User: The target is a DUF4116 domain-containing protein from Clostridioides difficile: MCLESVKFYWRALEYVKEQTEEMCLEAINQNPVALLYVHKKTFNICIEALKRDGLLLKHIKLNELNLTKEQIYNLYIIALKQNGLALKFIENQTPELCLLAVKQNGFALSYVKEQTPEICIEAVKESKNAIKYIKFNSVNLTEEEVKNIWVL

The starting design is a 94-residue minibinder: SEALFRFAIEITRIAARLEDRVSEERMERIMDLLAAEIVGEDEEEIEERYEELLEEAEEDGDEEVVRLIRRLKRKLKKYRRARREAEEEEEDDD

Computed backbone of the complex, before any changes:
Amino acid sequence: MCLESVKFYWRALEYVKEQTEEMCLEAINQNPVALLYVHKKTFNICIEALKRDGLLLKHIKLNELNLTKEQIYNLYIIALKQNGLALKFIENQTPELCLLAVKQNGFALSYVKEQTPEICIEAVKESKNAIKYIKFNSVNLTEEEVKNIWVL
Amino acid sequence: SEALFRFAIEITRIAARLEDRVSEERMERIMDLLAAEIVGEDEEEIEERYEELLEEAEEDGDEEVVRLIRRLKRKLKKYRRARREAEEEEEDDD
């Protein structure tokens, strides 16, 4: 009954009192927003949702879930590979996450809190117009790094 | 070309100095203009936007910002011309 209802329409998950992982994954496969109705957001369930829509980080505080720091970091990587603009919702950015984000979408540079020459170069390489988001007073660019930004 | 890189270095330095002297809102408009110059948007529209920024800086009495904006405008125009010339040389060599 409950699984058949979720198979028919993913919003049925909201009314299931005792959700199984199979029901949650079925609902997420139809629409990743179903994550918001999942009672127990396990690591695997978060993987499948963020793999489909990285912007779900806007609605889910991963550090409030029963997840290790390493699991949370891997979920950030998955979200950014799907959509680099999800960087907006990551508070503790690392250079690795920032590079991943700008490689997926150069305009993610607008959400980078601490720009480095490498991050700026990769952003402009992905999209030339991302140059407008470079904080030139904060990024200490060498002449060679300026060349790499402007010639790509 | 060496001229192209010299202009790029000067533009980068001017932008950094402006960022230290103007509000975030005004700097966002300056950077939008920088991107618009590089992309090659309508030169008349770009000119109007420069004049608006200059008028605002003049009303504030900030002579250094006015000088920096004028320098930025001049260097971006030179960069754009140098870029076009480099592209024409590549086409002629082919």

How does it sit on the target?

Expert: Binder helices 1 and 2 cover a hydrophobic patch around target F136 and W150, with helix 4 also reaching W150. At the edges, binder E19 and D20 hydrogen-bond to the target loop containing N137, while binder R13 and D32 form salt bridges with target E143 and K132, respectively. Every structure and binding outcome here is computed, not measured.

User: Would you expect A16G/L34Y to help this binder engage the target?

Expert: No, it should greatly hinder engagement, so the starting design remains the parent sequence. In the parent, A16 lies against target F136 and N137, and L34 against target I131 and W150. The mutant cannot be placed reliably on the target. Glycine may loosen the helix and tyrosine may crowd the interface, but their effects cannot be separated.

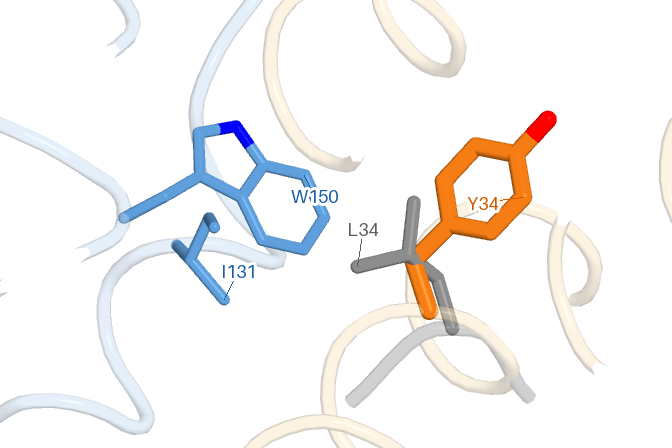
L34Y laid onto the parent's pose beside target I131 and W150, with the old side chain gray, the new one orange and target residues blue. Here and below, any dashes link polar atoms that lie close in one sampled model; the text goes by what most predictions agree on, which may be fewer bonds.

User: Could you help me understand how T12V/R13T affects recognition?

Expert: Predicted recognition suffers, and the parent sequence stays. Valine keeps T12's contacts with target F136 and V146 and touches W150, but lacks the hydroxyl that hydrogen-bonds to that tryptophan. The shorter T13 loses the salt bridge to target E143. Either polar loss could be responsible.

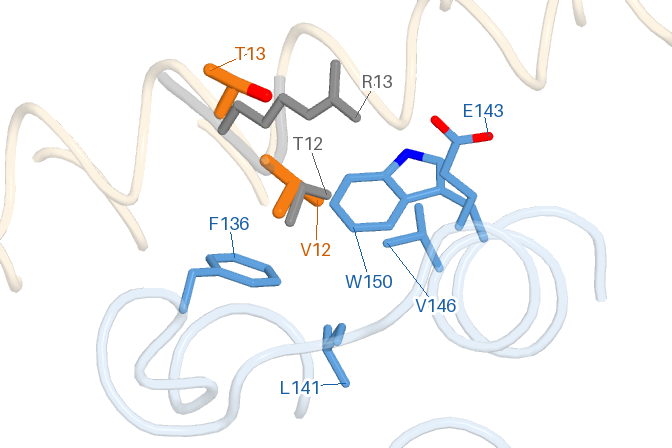
T12V/R13T with target F136, E143, V146 and W150.

User: Describe how E19K/A35Y binds compared with the parent sequence.

Expert: It is predicted to bind far more weakly and is dropped. In the parent, E19 hydrogen-bonds to the backbone of target F136 and N137, and A35 rests against target K132. No dependable arrangement emerges for the mutant. Lysine cannot accept hydrogen bonds as glutamate does, and tyrosine may not fit alanine's space.

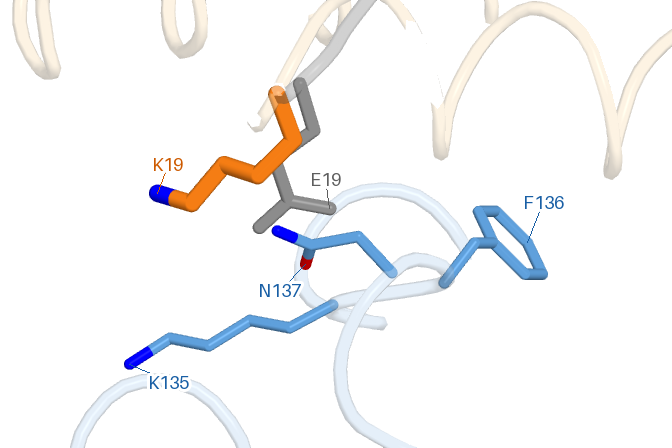
E19K beside target K135, F136 and N137.

User: Should E19Q/D94N help engagement?

Expert: Yes, it should help, and this mutant becomes the parent sequence. Q19 keeps glutamate's contacts with target K135 and N137 and its hydrogen bonds to the backbone of F136 and N137. Binder position 94 has no lasting target contact before or after. Both mutations remove a negative charge, but the unchanged contacts do not explain the gain.

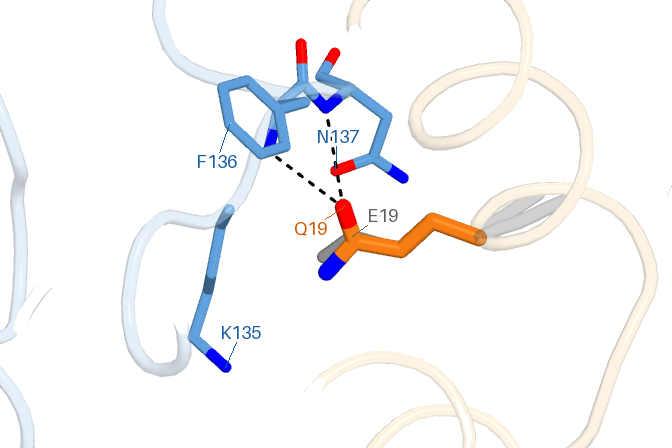
E19Q beside target K135, F136 and N137.

User: I wonder what M31R does to recognition.

Expert: Predicted recognition suffers badly, so M31 stays. The methionine lies against target K132 and F136, whereas the mutant has no trustworthy placement. Arginine probably fits poorly because it brings a positive charge beside a lysine and removes hydrophobic cover from the ring.

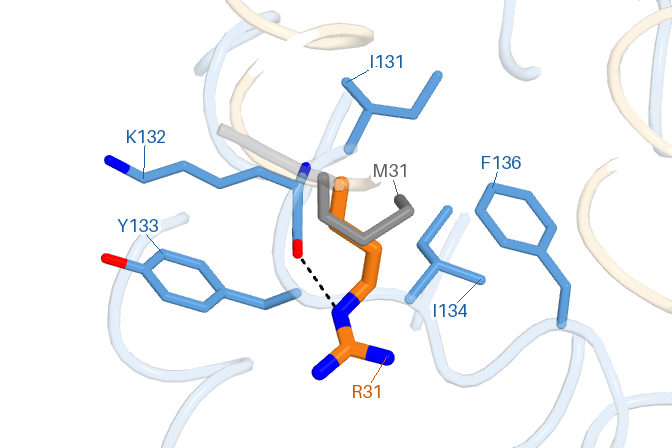
M31R among target I131, K132, Y133, I134 and F136.

User: How does F5L bind compared with the parent sequence?

Expert: It is predicted to bind more tightly and is carried forward. In the current parent, F5 touches target E143 and K147; leucine keeps only K147. Binder L4 now reaches target V151, while T12 loses target V146 and R13 loses its salt bridge to E143. The smaller side chain may let helix 1 settle more favorably, and that salt bridge appears dispensable.

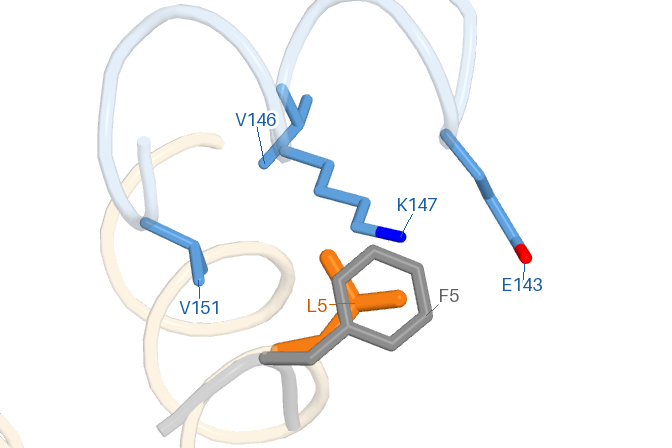
F5L near target E143, V146, K147 and V151.

User: Would you expect L4M/L34V to help?

Expert: No, predicted engagement seems unaffected, and the parent sequence stands. M4 touches target V151 just as leucine does. V34 keeps target W150 but no longer reaches I131. A smaller aliphatic residue seems tolerable at binder position 34, at least alongside L4M.

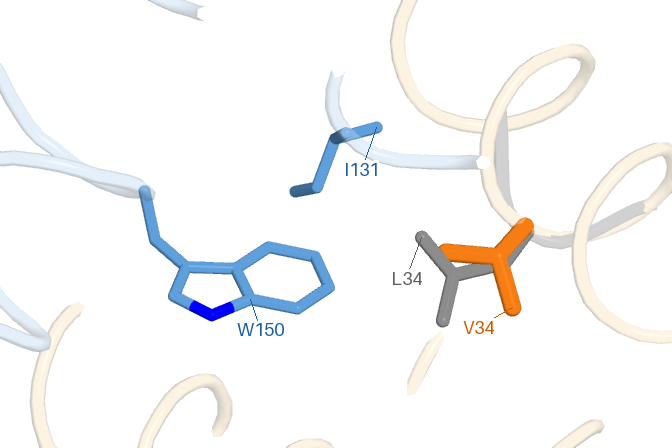
L34V beside target I131 and W150.

User: What is the effect of L5M on recognition?

Expert: Recognition is predicted to suffer, so L5 stays. Both side chains meet target K147, and binder T12 regains target V146, so the contacts offer no clear cause. Flexible methionine may be harder to hold in place than branched leucine.

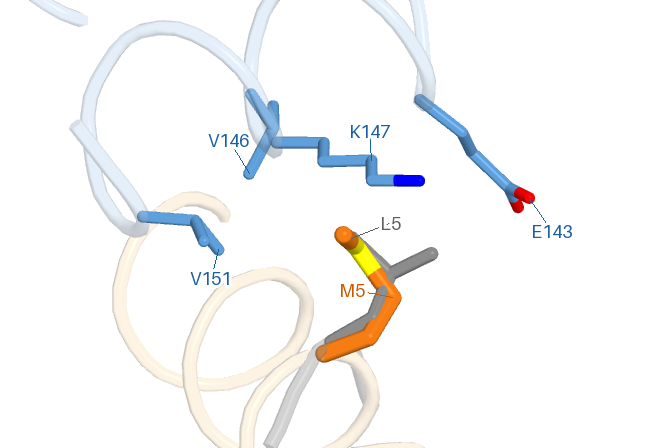
L5M near target E143, V146, K147 and V151.

User: Describe how D32R/L34F compares with the parent sequence.

Expert: Its computed binding is far weaker, and neither mutation is kept. R32 turns a salt bridge with target K132 into a meeting of positive charges. F34 keeps target W150 but loses I131. Among other shifts, binder Y79 loses its hydrogen bond to the W150 backbone, while Q19 gains one to the backbone of target I134. Repulsion and crowding could both contribute.

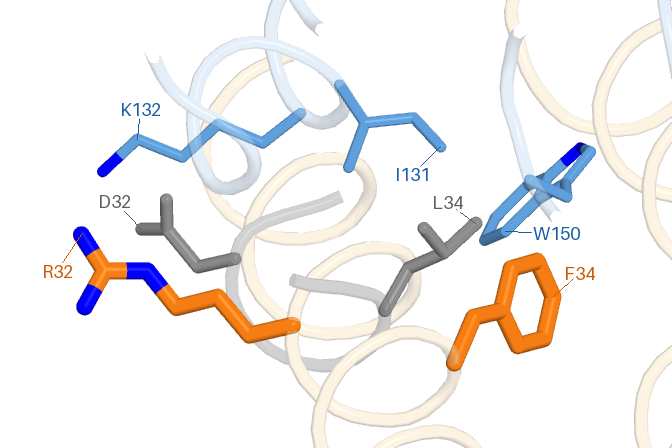
D32R/L34F with target I131, K132 and W150.

User: Would A16L help the binder engage?

Expert: No, it should severely hinder engagement, and A16 stays. The alanine's methyl group sits against target F136 and N137; with leucine, no convincing complex emerges. Helix 1 probably passes too close to this target loop to accommodate the larger side chain.

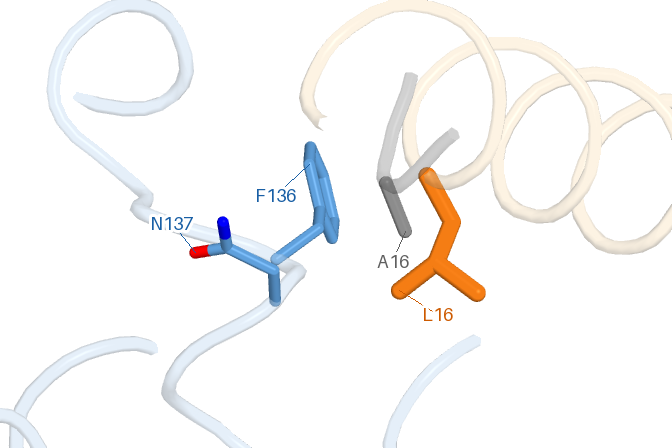
A16L beside target F136 and N137.

User: Help me understand how A8I affects recognition.

Expert: Modelled recognition suffers greatly, so A8 stays. Isoleucine keeps alanine's contact with target W150 and adds V146. Other contacts appear too, but binder L4, A15 and L34 lose target V151, F136 and I131, respectively. Extra bulk beside the tryptophan seems to disturb the fit across both helices.

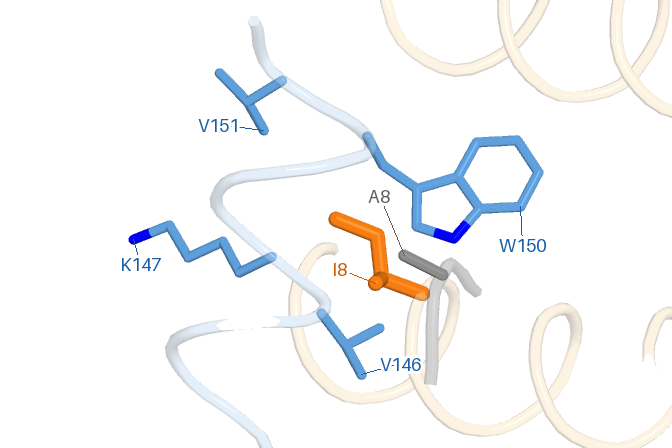
A8I among target V146, K147, W150 and V151.

User: How does I9L/M31R bind relative to the parent sequence?

Expert: It is expected to bind far more weakly and is set aside. In the parent, I9 touches target E143 and V146, and M31 covers target K132 and F136. The mutant's position on the target is uncertain. M31R alone does similar damage, so this says little about I9L.

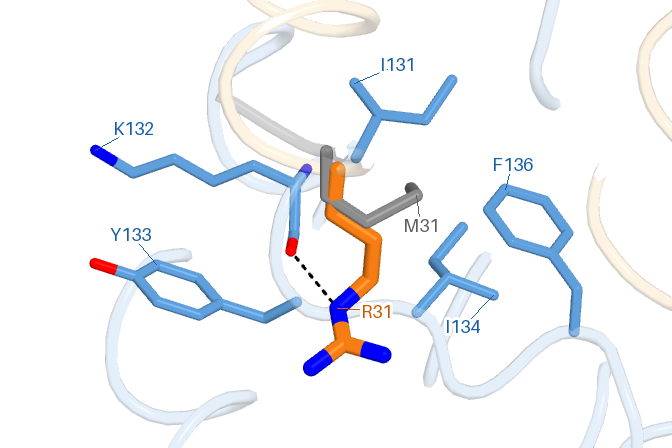
M31R, from I9L/M31R, near target K132 and F136.

User: Would you expect D20N/I38V to aid engagement?

Expert: Yes, it should, and both mutations enter the parent sequence. N20 keeps the hydrogen bond to target N137 without aspartate's charge. V38 holds target W150 but gives up I131, and neighboring binder V39 now meets target N129. Charge removal or a closer fit of helix 2 could help, but neither mutation can be credited alone.

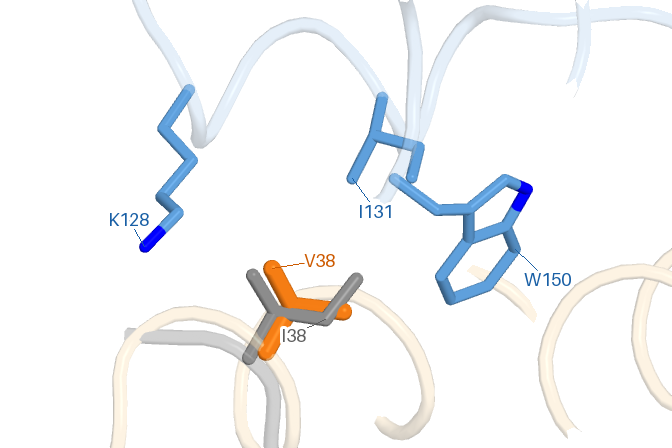
I38V beside target K128, I131 and W150.

User: I wonder how L4F/I11Y changes recognition.

Expert: Predicted recognition falls sharply, so the parent sequence stands. F4 keeps target V151 and adds W150, which Y11 touches as isoleucine does. Binder Y79 loses its hold on W150, and both Y79 and R83 lose hydrogen bonds to that residue's backbone. The new rings may displace helix 4, which Q19's added contacts with the target loop apparently cannot offset.

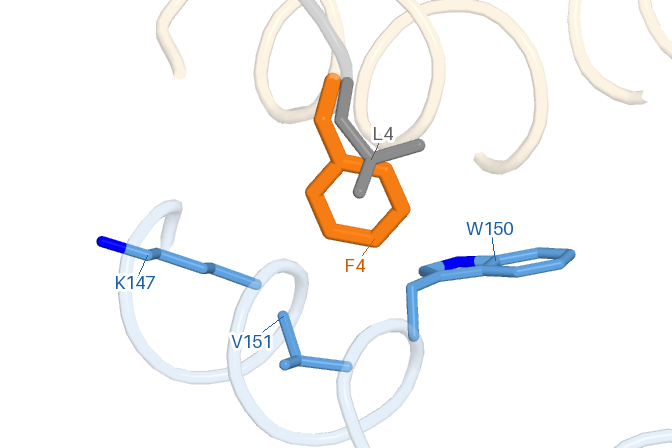
L4F near target K147, W150 and V151.

User: Describe how L34F alone compares with the parent sequence.

Expert: It is predicted to bind far more weakly, so L34 stays. The ring keeps target W150 but trades I131 for F136. Binder V39 loses target N129, while Q19 gains contacts with target I134 and F136. Position 34 probably lacks room for an aromatic ring, which also fits the mutants containing L34Y and L34V.

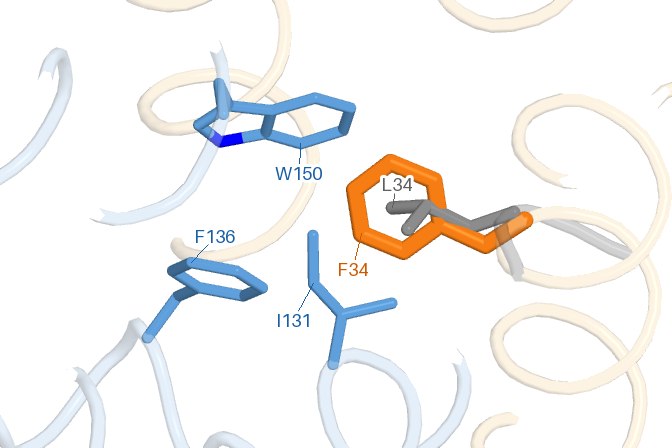
L34F among target I131, F136 and W150.

User: Should I11V/L76F help engagement?

Expert: No, it should hinder engagement, and it is not kept. V11 still meets target W150, and F76 rests against that tryptophan where leucine only grazes it. Helix 1 contacts shift, with L5 moving from target K147 to E143, and binder L34 loses target I131. Closer contact with W150 may come at the expense of the surrounding fit.

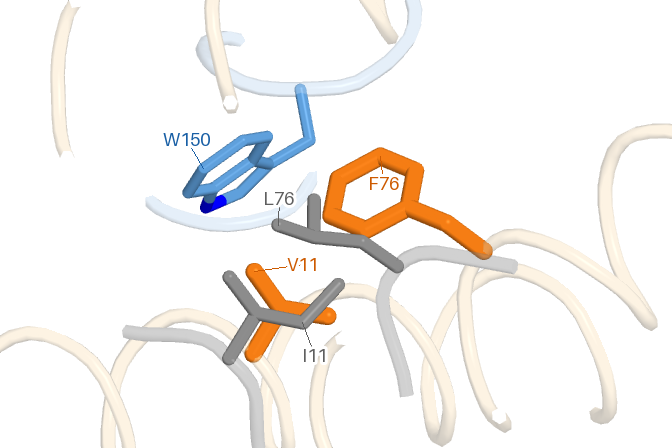
I11V/L76F around target W150.

User: Which design comes out best overall?

Expert: The one carrying F5L/E19Q/D20N/I38V/D94N, which has a confidently modelled interface and is predicted to bind far better than the start: SEALLRFAIEITRIAARLQNRVSEERMERIMDLLAAEVVGEDEEEIEERYEELLEEAEEDGDEEVVRLIRRLKRKLKKYRRARREAEEEEEDDN

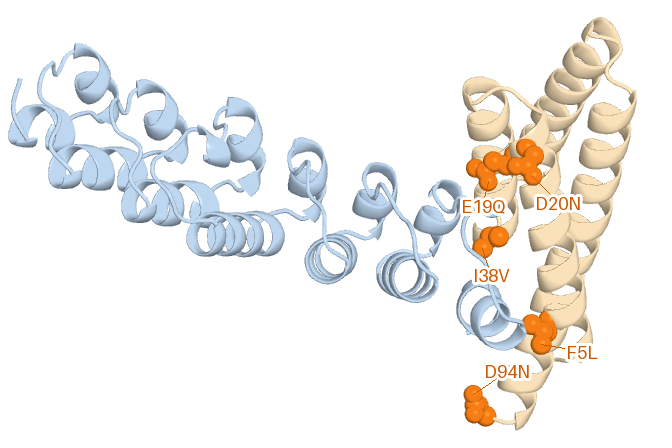
The final complex, with the target pale blue, the binder pale orange and side chains that differ from the start as orange spheres.

User: What does this target want from a binder?

Expert: The predictions favor a close fit of modestly sized side chains around target W150 and F136. Binder A8, I11, L34 and V38 surround W150, T12 hydrogen-bonds to it, and Y79 and R83 hold its backbone. Binder A15, A16 and M31 cover F136. Alanine is preferred to larger residues at positions 8 and 16, methionine to arginine at 31, and leucine to phenylalanine or methionine at 5.

At the edges, they favor neutral amides at binder 19 and 20, facing the target's N137 loop, and an acid at 32, facing target K132, though these preferences come from paired mutations. They disfavor aromatic rings at 34 and, again from pairs, positive charge at 19 or 32 and added rings around W150. Extra contacts seem to be worth little when they unsettle the surrounding fit.